# Mutating a nanobody against the methyltransferase RlmH

The target is the 23S rRNA methyltransferase RlmH from Bacillota: MNITIIAVGTVKESFYAQAVEEYVKRLKPYAQVKIQEIAEEPRPDKAGEKLVERALEKEAERIRKVLPKGSCVVSLCVEAKQEDSLKFSRHLAEWAEEGGAQITFIIGGSDGLAPEIKALGKKVSFSPMTFPHTLMRVILLEQIYRGFRILHHEPYHK

The starting binder is a 120-residue nanobody: EVQLVESGGGLVQPGGSLRLSCTTSTSLSDILSMGWYRQAPGKQRELVASIVSKSMTFYADSMKGRFTISRDNARNTVFLEMNNLTTEDTAVYYCNARVDEGGNILKDYWGQGTQVTVSS

The predicted pose of the binder on its target:
């Protein structure tokens, strides 16, 4: 099984990079995990709506270039229907079946994702809260790991 | 709330084969994952195999190539085909269902077990 995580932005803090590396190691018995970083398009802190939209379009072009063909595409979107860990684990199985054992997760940058990227496939939310994209990578990897532990009948989810 | 009934156990000679069945009281589509466990005398219960769908199955490393898990959704039944059995496979085999009870609560349901004895 192959899981690709396309994430906009760079992990700069070593503790986040170490956490990501640890989860990728834990996931080896279940899946090959590949993380594809996409450069965030620069914009002023108080950029107007049109500048943000243009930046998101450029990021969308970069995402499309690395998007695996034939995979089940899933975007993390705060506005999507929220899922608990058990619903997410069920979806992991269904998405793998739909994508021929290939799932691609997409995590947006500071302004989220362009609408055309959200429209590529499924959308999921873990929380109505806002998290930095670096922490969201760790949260996603944790939920994927938890999902496989649930599906494999292994202790982890109590 | 979910009832599981195992069958197909028995006495078999080394090198022989058995097919275990587990029938559930609910649709397999309402169950997150089905599993087969075994417990030999004096040992802890261990996972043998689990199945989520026809294309998503998992096996304990020691079971590779000898055991096959499968399911029949129309009959609410999960199977374990066991081949090239040895005396080390002698155990009580248990069916398990993992169910989403709501509120992020995962519950395990167990069958009563079926004895498999491999002896010459």
């Amino acid at each position: 099984m192959n899981i690709t995580i396309i994430a906009v932005g760079t992990v700069k803090e070593s503790f986040y990079a170490q956490a990501v590396e640890e989860y990728v190691k834990r996931l080896k018995p279940y899946a090959q995990v590949k993380i594809q970083e996409i450069a965030e398009e620069p914009r002023p802190d108080k950029a107007g709506e049109k500048l943000v939209e243009r930046a998101l379009e450029k990021e969308a072009e970069r995402i499309r270039k690395v998007l695996p063909k034939g995979s089940c595409v899933v975007s993390l979107c705060v506005e999507a229907k929220q899922e608990d860990s058990l619903k997410f684990s069920r979806h992991l199985a269904e998405w793998a079946e739909e994508g021929g054992a290939q799932i691609t997760f997409i995590i947006g940058g500071s302004d989220g994702l362009a609408p055309e990227i959200k429209a590529l496939g499924k959308k999921v939310s873990f929380s109505p809260m806002t998290f930095p994209h670096t922490l969201m990578r760790v949260i996603l990897l944790e939920q994927i790991y938890r999902g496989f532990r649930i599906l494999h009948h292994e202790p982890y989810h109590k | 709330e979910v009832q599981l009934v195992e069958s197909g156990g028995g006495l078999v000679q080394p090198g022989g084969s058995l097919r275990l069945s587990c029938t559930t009281s609910t649709s397999l589509s309402d169950i997150l994952s089905m599993g087969w466990y075994r417990q030999a005398p004096g040992k802890q219960r261990e996972l043998v195999a689990s199945i989520v769908s026809k294309s998503m199955t998992f096996y304990a490393d020691s079971m590779k190539g000898r055991f096959t898990i499968s399911r029949d959704n129309a009959r609410n039944t999960v199977f374990l085909e066991m081949n090239n059995l040895t005396t080390e496979d002698t155990a009580v085999y248990y069916c398990n269902a993992r169910v989403d009870e709501g509120g992020n609560i995962l519950k395990d349901y167990w069958g009563q077990g079926t004895q498999v004895t491999v002896s010459s």

The site spans two mostly helical stretches of the target. One runs from D84 to E97 and mixes charged residues with the nonpolar L86 and A93. The other includes I150, L151 and H152, followed by a loop carrying H153 and H157.

Every structure and binding effect described here is predicted by computation, not measured. Numbering is sequential along each chain and follows no antibody scheme. All mutations are in the binder, and each mutant is compared with the reference, the best design so far.

Mutant 1. It seems that L32->Y in CDR1 and S53->R in CDR2, placed in the starting design, are very unfavorable to predicted binding. L32 rests against target R90 and I150, while S53 only grazes target E97. The mutant cannot be placed reliably on the target. Tyrosine may be too bulky here, but there are no new contacts to check that against.

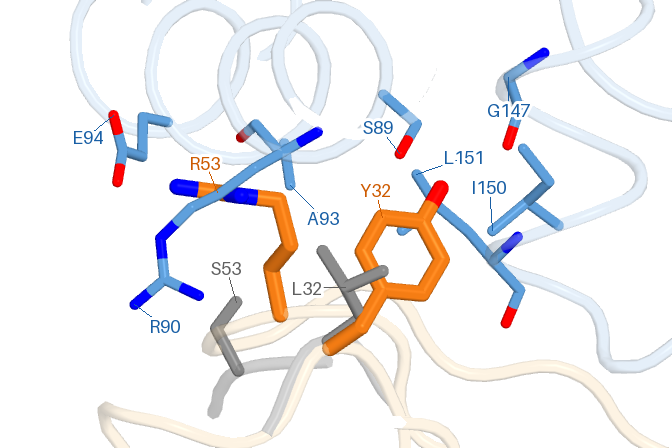
L32->Y and S53->R laid onto the reference pose near target R90, E94 and I150, with old side chains gray, new ones orange and target residues blue. Throughout, dashed lines are the polar contacts of just the one model drawn; the text goes by what most predictions agree on, which may be fewer bonds.

Mutant 2. The binder is changed by S33->Y in CDR1 and S50->M in CDR2. What follows is a large predicted loss of binding. Both serines lie against target H153, and S33 hydrogen-bonds to that histidine and to the backbone of target L151. No dependable pose emerges for the mutant, perhaps because the larger side chains crowd the histidine out.

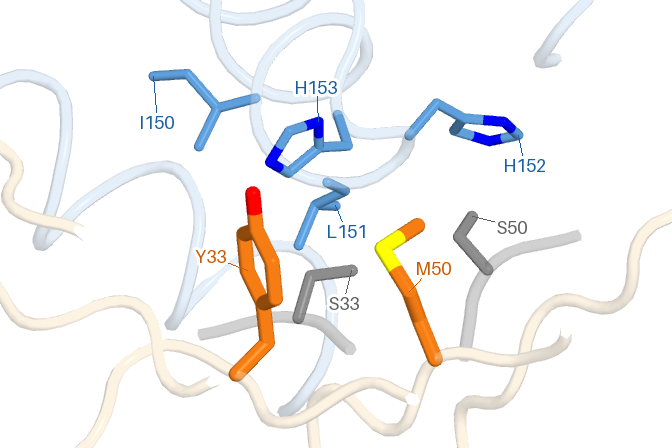
S33->Y and S50->M beside target I150, L151, H152 and H153.

Mutant 3. Here's what S53->R and F58->N, both in CDR2, do to this binder: they raise predicted affinity. Where serine hardly reached the target, R53 lies along its A93, E94 and E97, forming salt bridges with both glutamates. N58 trades phenylalanine's packing against target L151 and H152 for contact with H152 and a hydrogen bond to its backbone. Charge pairing is a plausible source of the gain, though neither mutation is tested alone. Both enter the reference.

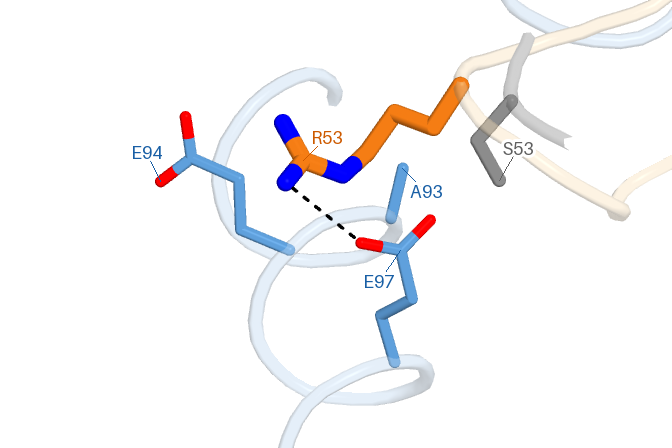
S53->R with target A93, E94 and E97.

Mutant 4. Placed in the new reference, N58->G seems favorable to predicted binding. Glycine gives up the hydrogen bond and only brushes target H152, which now packs against binder S50 instead of M56. These contacts do not readily explain the gain, but the asparagine appears dispensable. G58 is carried forward.

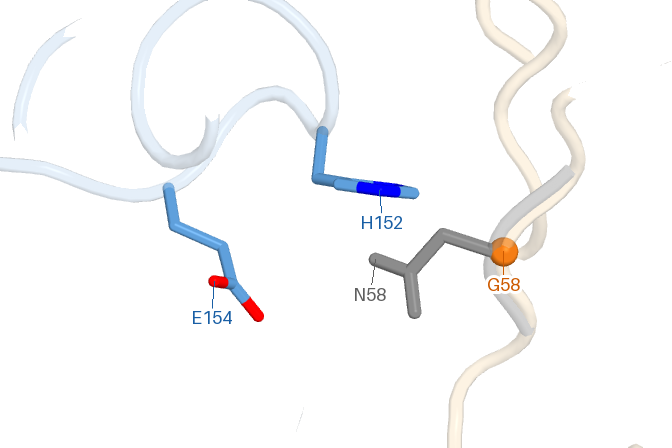
N58->G near target H152 and E154.

Mutant 5. CDR3 is changed by D100->Y and G103->K, and predicted binding is severely impaired. Y100 keeps contact with target L86 and reaches R90, but loses the aspartate's salt bridge to target K87. K103, like the glycine before it, scarcely meets target D84. Binder R53 also loses its bridge to target E94, so weaker charge pairing may be responsible.

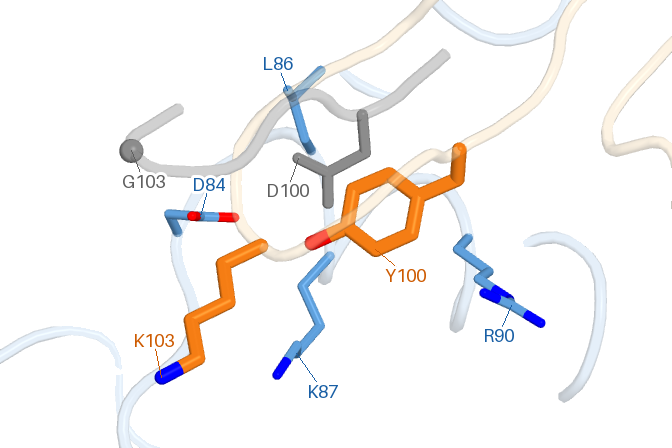
D100->Y and G103->K with target D84, L86, K87 and R90.

Mutant 6. Here's what M34->L in CDR1 does together with V52->I and K54->S in CDR2: it lowers predicted affinity. Position 34 stays at the fringe of target H153, I52 extends its packing from target L151 to H152, and S54 hydrogen-bonds to target E97 in place of the earlier backbone bond. Binder S50, M56 and N96 lose packing against target H152, A93 and H153 respectively, which may outweigh the added contact.

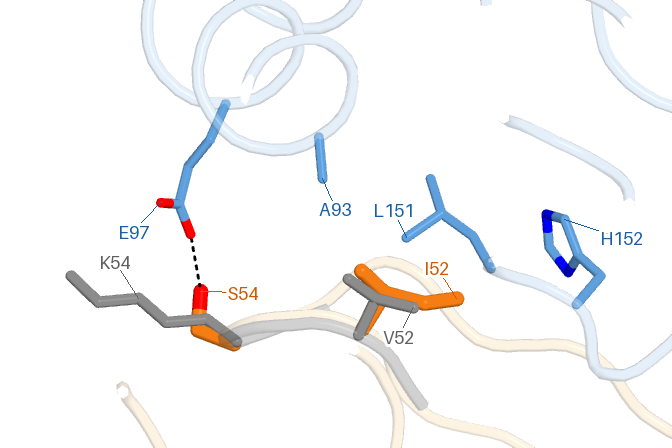
V52->I and K54->S with target A93, E97, L151 and H152.

Mutant 7. It seems that D30->E and S33->A in CDR1, with N96->H in CDR3, are highly unfavorable to modelled binding. D30 only skims target R90, but S33 and N96 both hydrogen-bond to target H153. The mutant has no trustworthy pose. Removing a hydroxyl and adding a ring could well disrupt the polar pocket around that histidine.

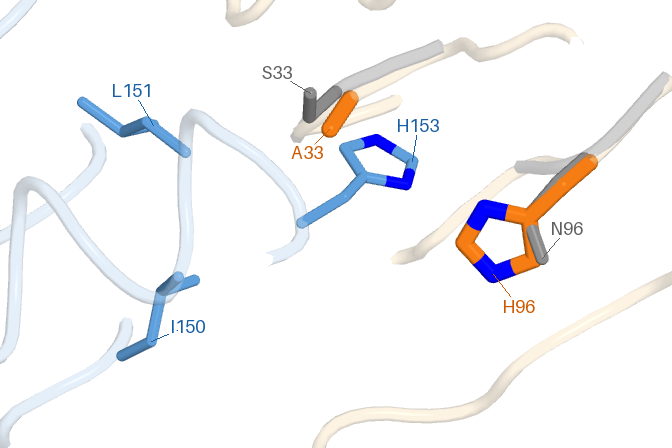
S33->A and N96->H laid onto the reference pose, with target I150, L151 and H153.

Mutant 8. The binder is changed by D100->F alone. What follows is a steep fall in predicted binding. The ring lies against target L86, K87 and R90 and removes a negative charge near target D84, but the K87 salt bridge is gone. Binder S33, Y37 and S50 also lose packing around target L151 and H153. Nonpolar contact appears to be a poor substitute for this aspartate.

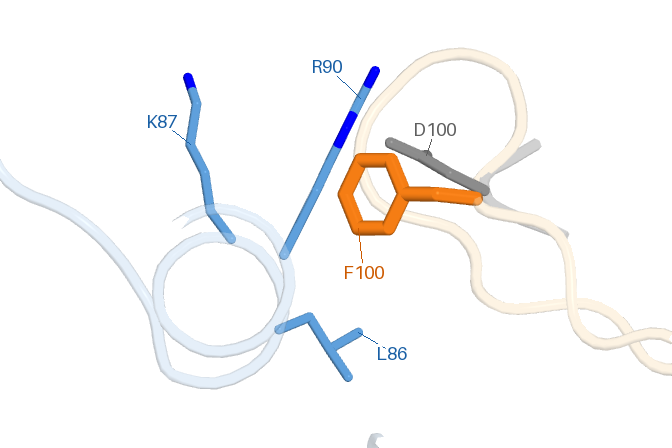
D100->F with target L86, K87 and R90, the old binder laid onto the new pose.

Mutant 9. Here's what G35->P in CDR1 and N96->Q in CDR3 do: they sharply lower predicted affinity. Proline presses against target H153, which glycine hardly reached, while Q96 keeps a hydrogen bond to it but loses packing. Binder framework residue Y37 loses both its hydrogen bond and its packing there, suggesting a distorted pocket.

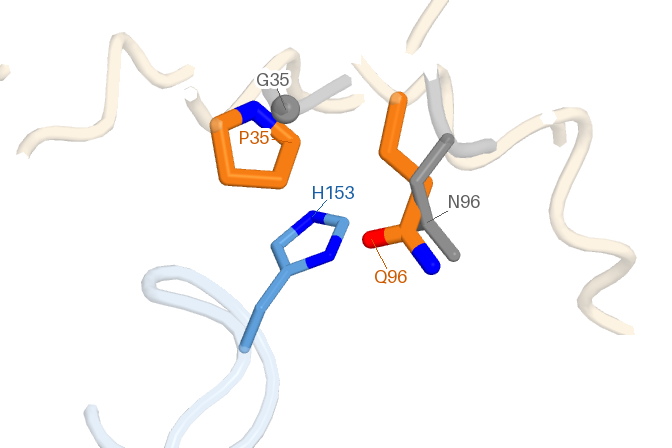
G35->P and N96->Q around target H153.

Mutant 10. In the reference, R53->E and D100->S appear strongly unfavorable to computed binding. E53 finds a salt bridge with target R90, but sets a negative charge beside target E94 and E97, arginine's former partners. S100 still touches target L86 but cannot form the salt bridge to K87. Both changes plausibly worsen the charge match.

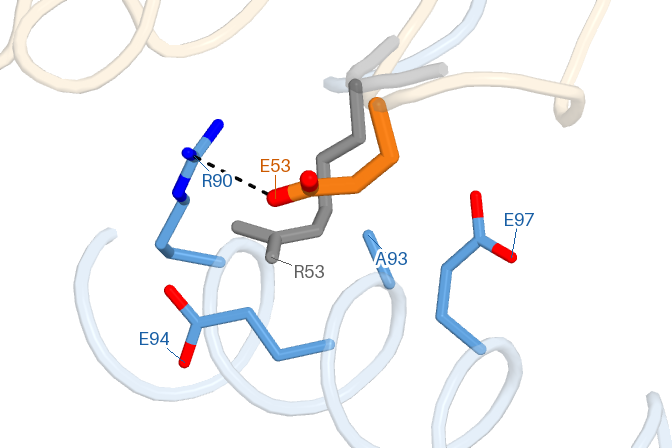
R53->E with target R90, A93, E94 and E97.

Mutant 11. The binder takes on S33->A, R53->N and D100->E, and a large predicted impairment follows. No reliable pose is found. Alanine lacks the hydroxyl that S33 offers target L151 and H153, and asparagine lacks the charge to pair with target E94 and E97. E100 stays negative, but its own effect cannot be separated from theirs.

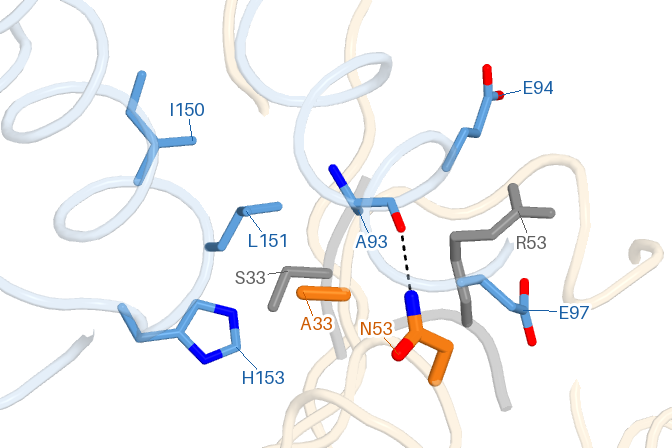
R53->N and S33->A with target E94, E97, L151 and H153.

Mutant 12. Here's what S29->G in CDR1 does along with R53->I and N96->S: it greatly lowers expected affinity. Position 29 loses its backbone hydrogen bond to target R90. I53 touches target E97 but forms no salt bridges, and S96 is left at the edge of target H153 without its hydrogen bond. Any of these polar losses could contribute.

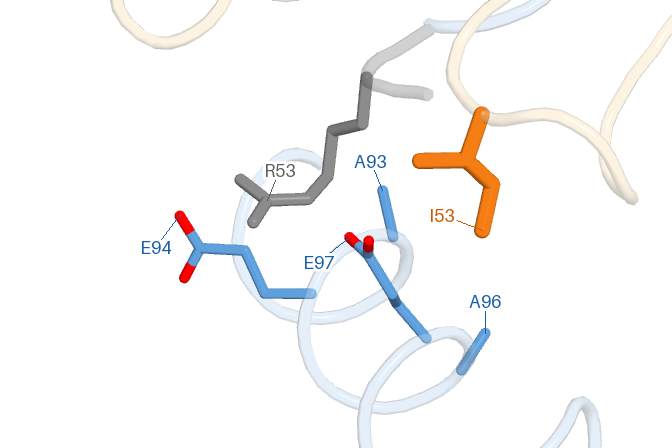
R53->I with target A93, E94, A96 and E97.

Mutant 13. It seems that G35->A in CDR1, with R98->Y and N104->D in CDR3, is favorable to predicted binding. Alanine's methyl group settles against target H153, which glycine only grazed. Y98 swaps a hydrogen bond to the backbone of target I150 for packing against that residue, and stays against H153. D104 keeps its hydrogen bonds with target D84, S85 and L86 and adds one from its backbone to target H157, despite the like charge of D84. A closer fit may outweigh some packing lost by binder Y37, S50 and L106, but no single mutation can be credited. All three join the reference.

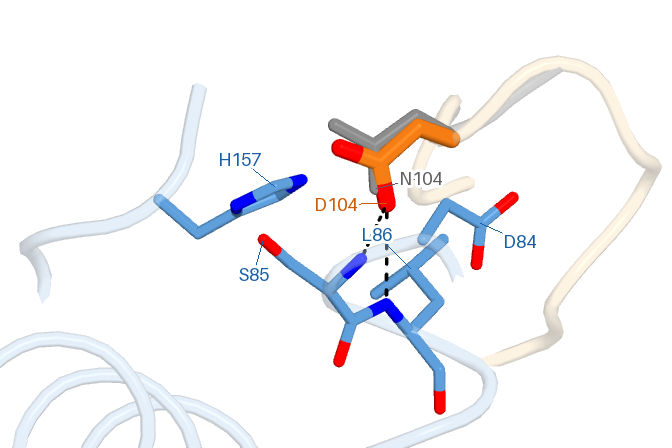
N104->D with target D84, S85, L86 and H157.

Mutant 14. CDR1 is changed by L32->V and S33->N. The predicted result is much weaker binding. The shorter V32 retains target I150 and L151 but loses R90. N33 still bonds to the backbone of target L151, but no longer to H153. Binder A35, Y37 and L47 also lose contacts with that histidine, so the pocket as a whole seems to loosen.

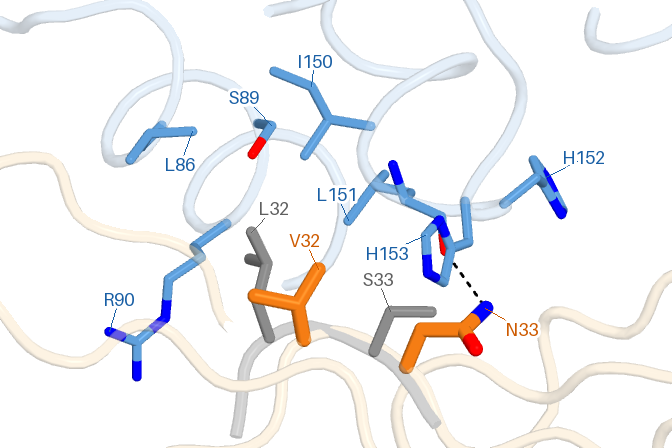
L32->V and S33->N with target R90, I150, L151 and H153.

Mutant 15. Here's what S50->T, N96->T and Y98->A do to this binder: they lower predicted affinity. T50 adds target H153 to its contact with H152. However, T96 loses the hydrogen bond to target H153, and A98 gives up the ring's packing against target I150 and H153. The shorter side chains probably leave the histidine less well held.

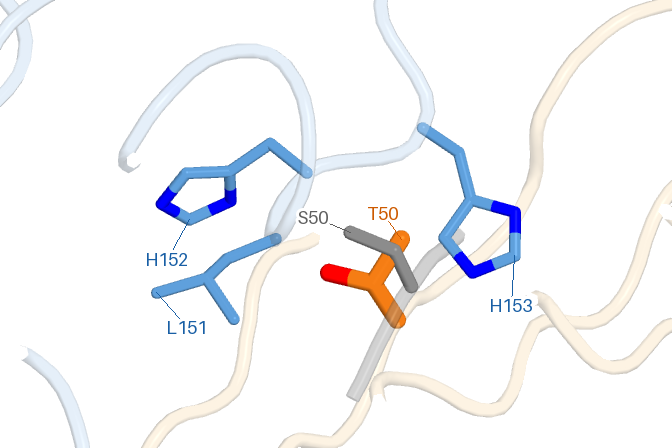
S50->T with target L151, H152 and H153.

The best design overall is mutant 13, which carries G35->A, S53->R, F58->G, R98->Y and N104->D. It is predicted to bind far better than the start, and its interface is modelled with confidence.

Its sequence is: EVQLVESGGGLVQPGGSLRLSCTTSTSLSDILSMAWYRQAPGKQRELVASIVRKSMTGYADSMKGRFTISRDNARNTVFLEMNNLTTEDTAVYYCNAYVDEGGDILKDYWGQGTQVTVSS

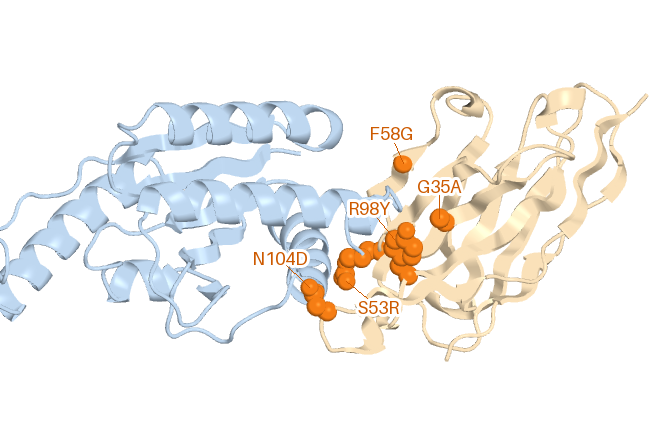
The final complex, with the target pale blue, the binder pale orange and side chains that differ from the start as orange spheres.

So what does this target want? The predictions favor a snug pocket around target H153, with hydrogen bonds from binder S33, Y37 and N96 and packing from A35, L47 and Y98. Beside it, nonpolar binder residues L32, V52 and M56 cover target L151, and glycine is preferred to asparagine at binder position 58.

Along the other stretch, the predictions favor matched charges: arginine at binder position 53 facing target E94 and E97, and aspartate at 100 facing target K87. Binder D104 adds hydrogen bonds around target D84 to L86.

They disfavor an aromatic residue at binder position 100, an acidic or neutral one at 53, proline at 35, and the replacements tried for L32, S33 and N96. Only positions 58 and 100 are tested by single mutations, so the other preferences are inferred from contacts and combined changes.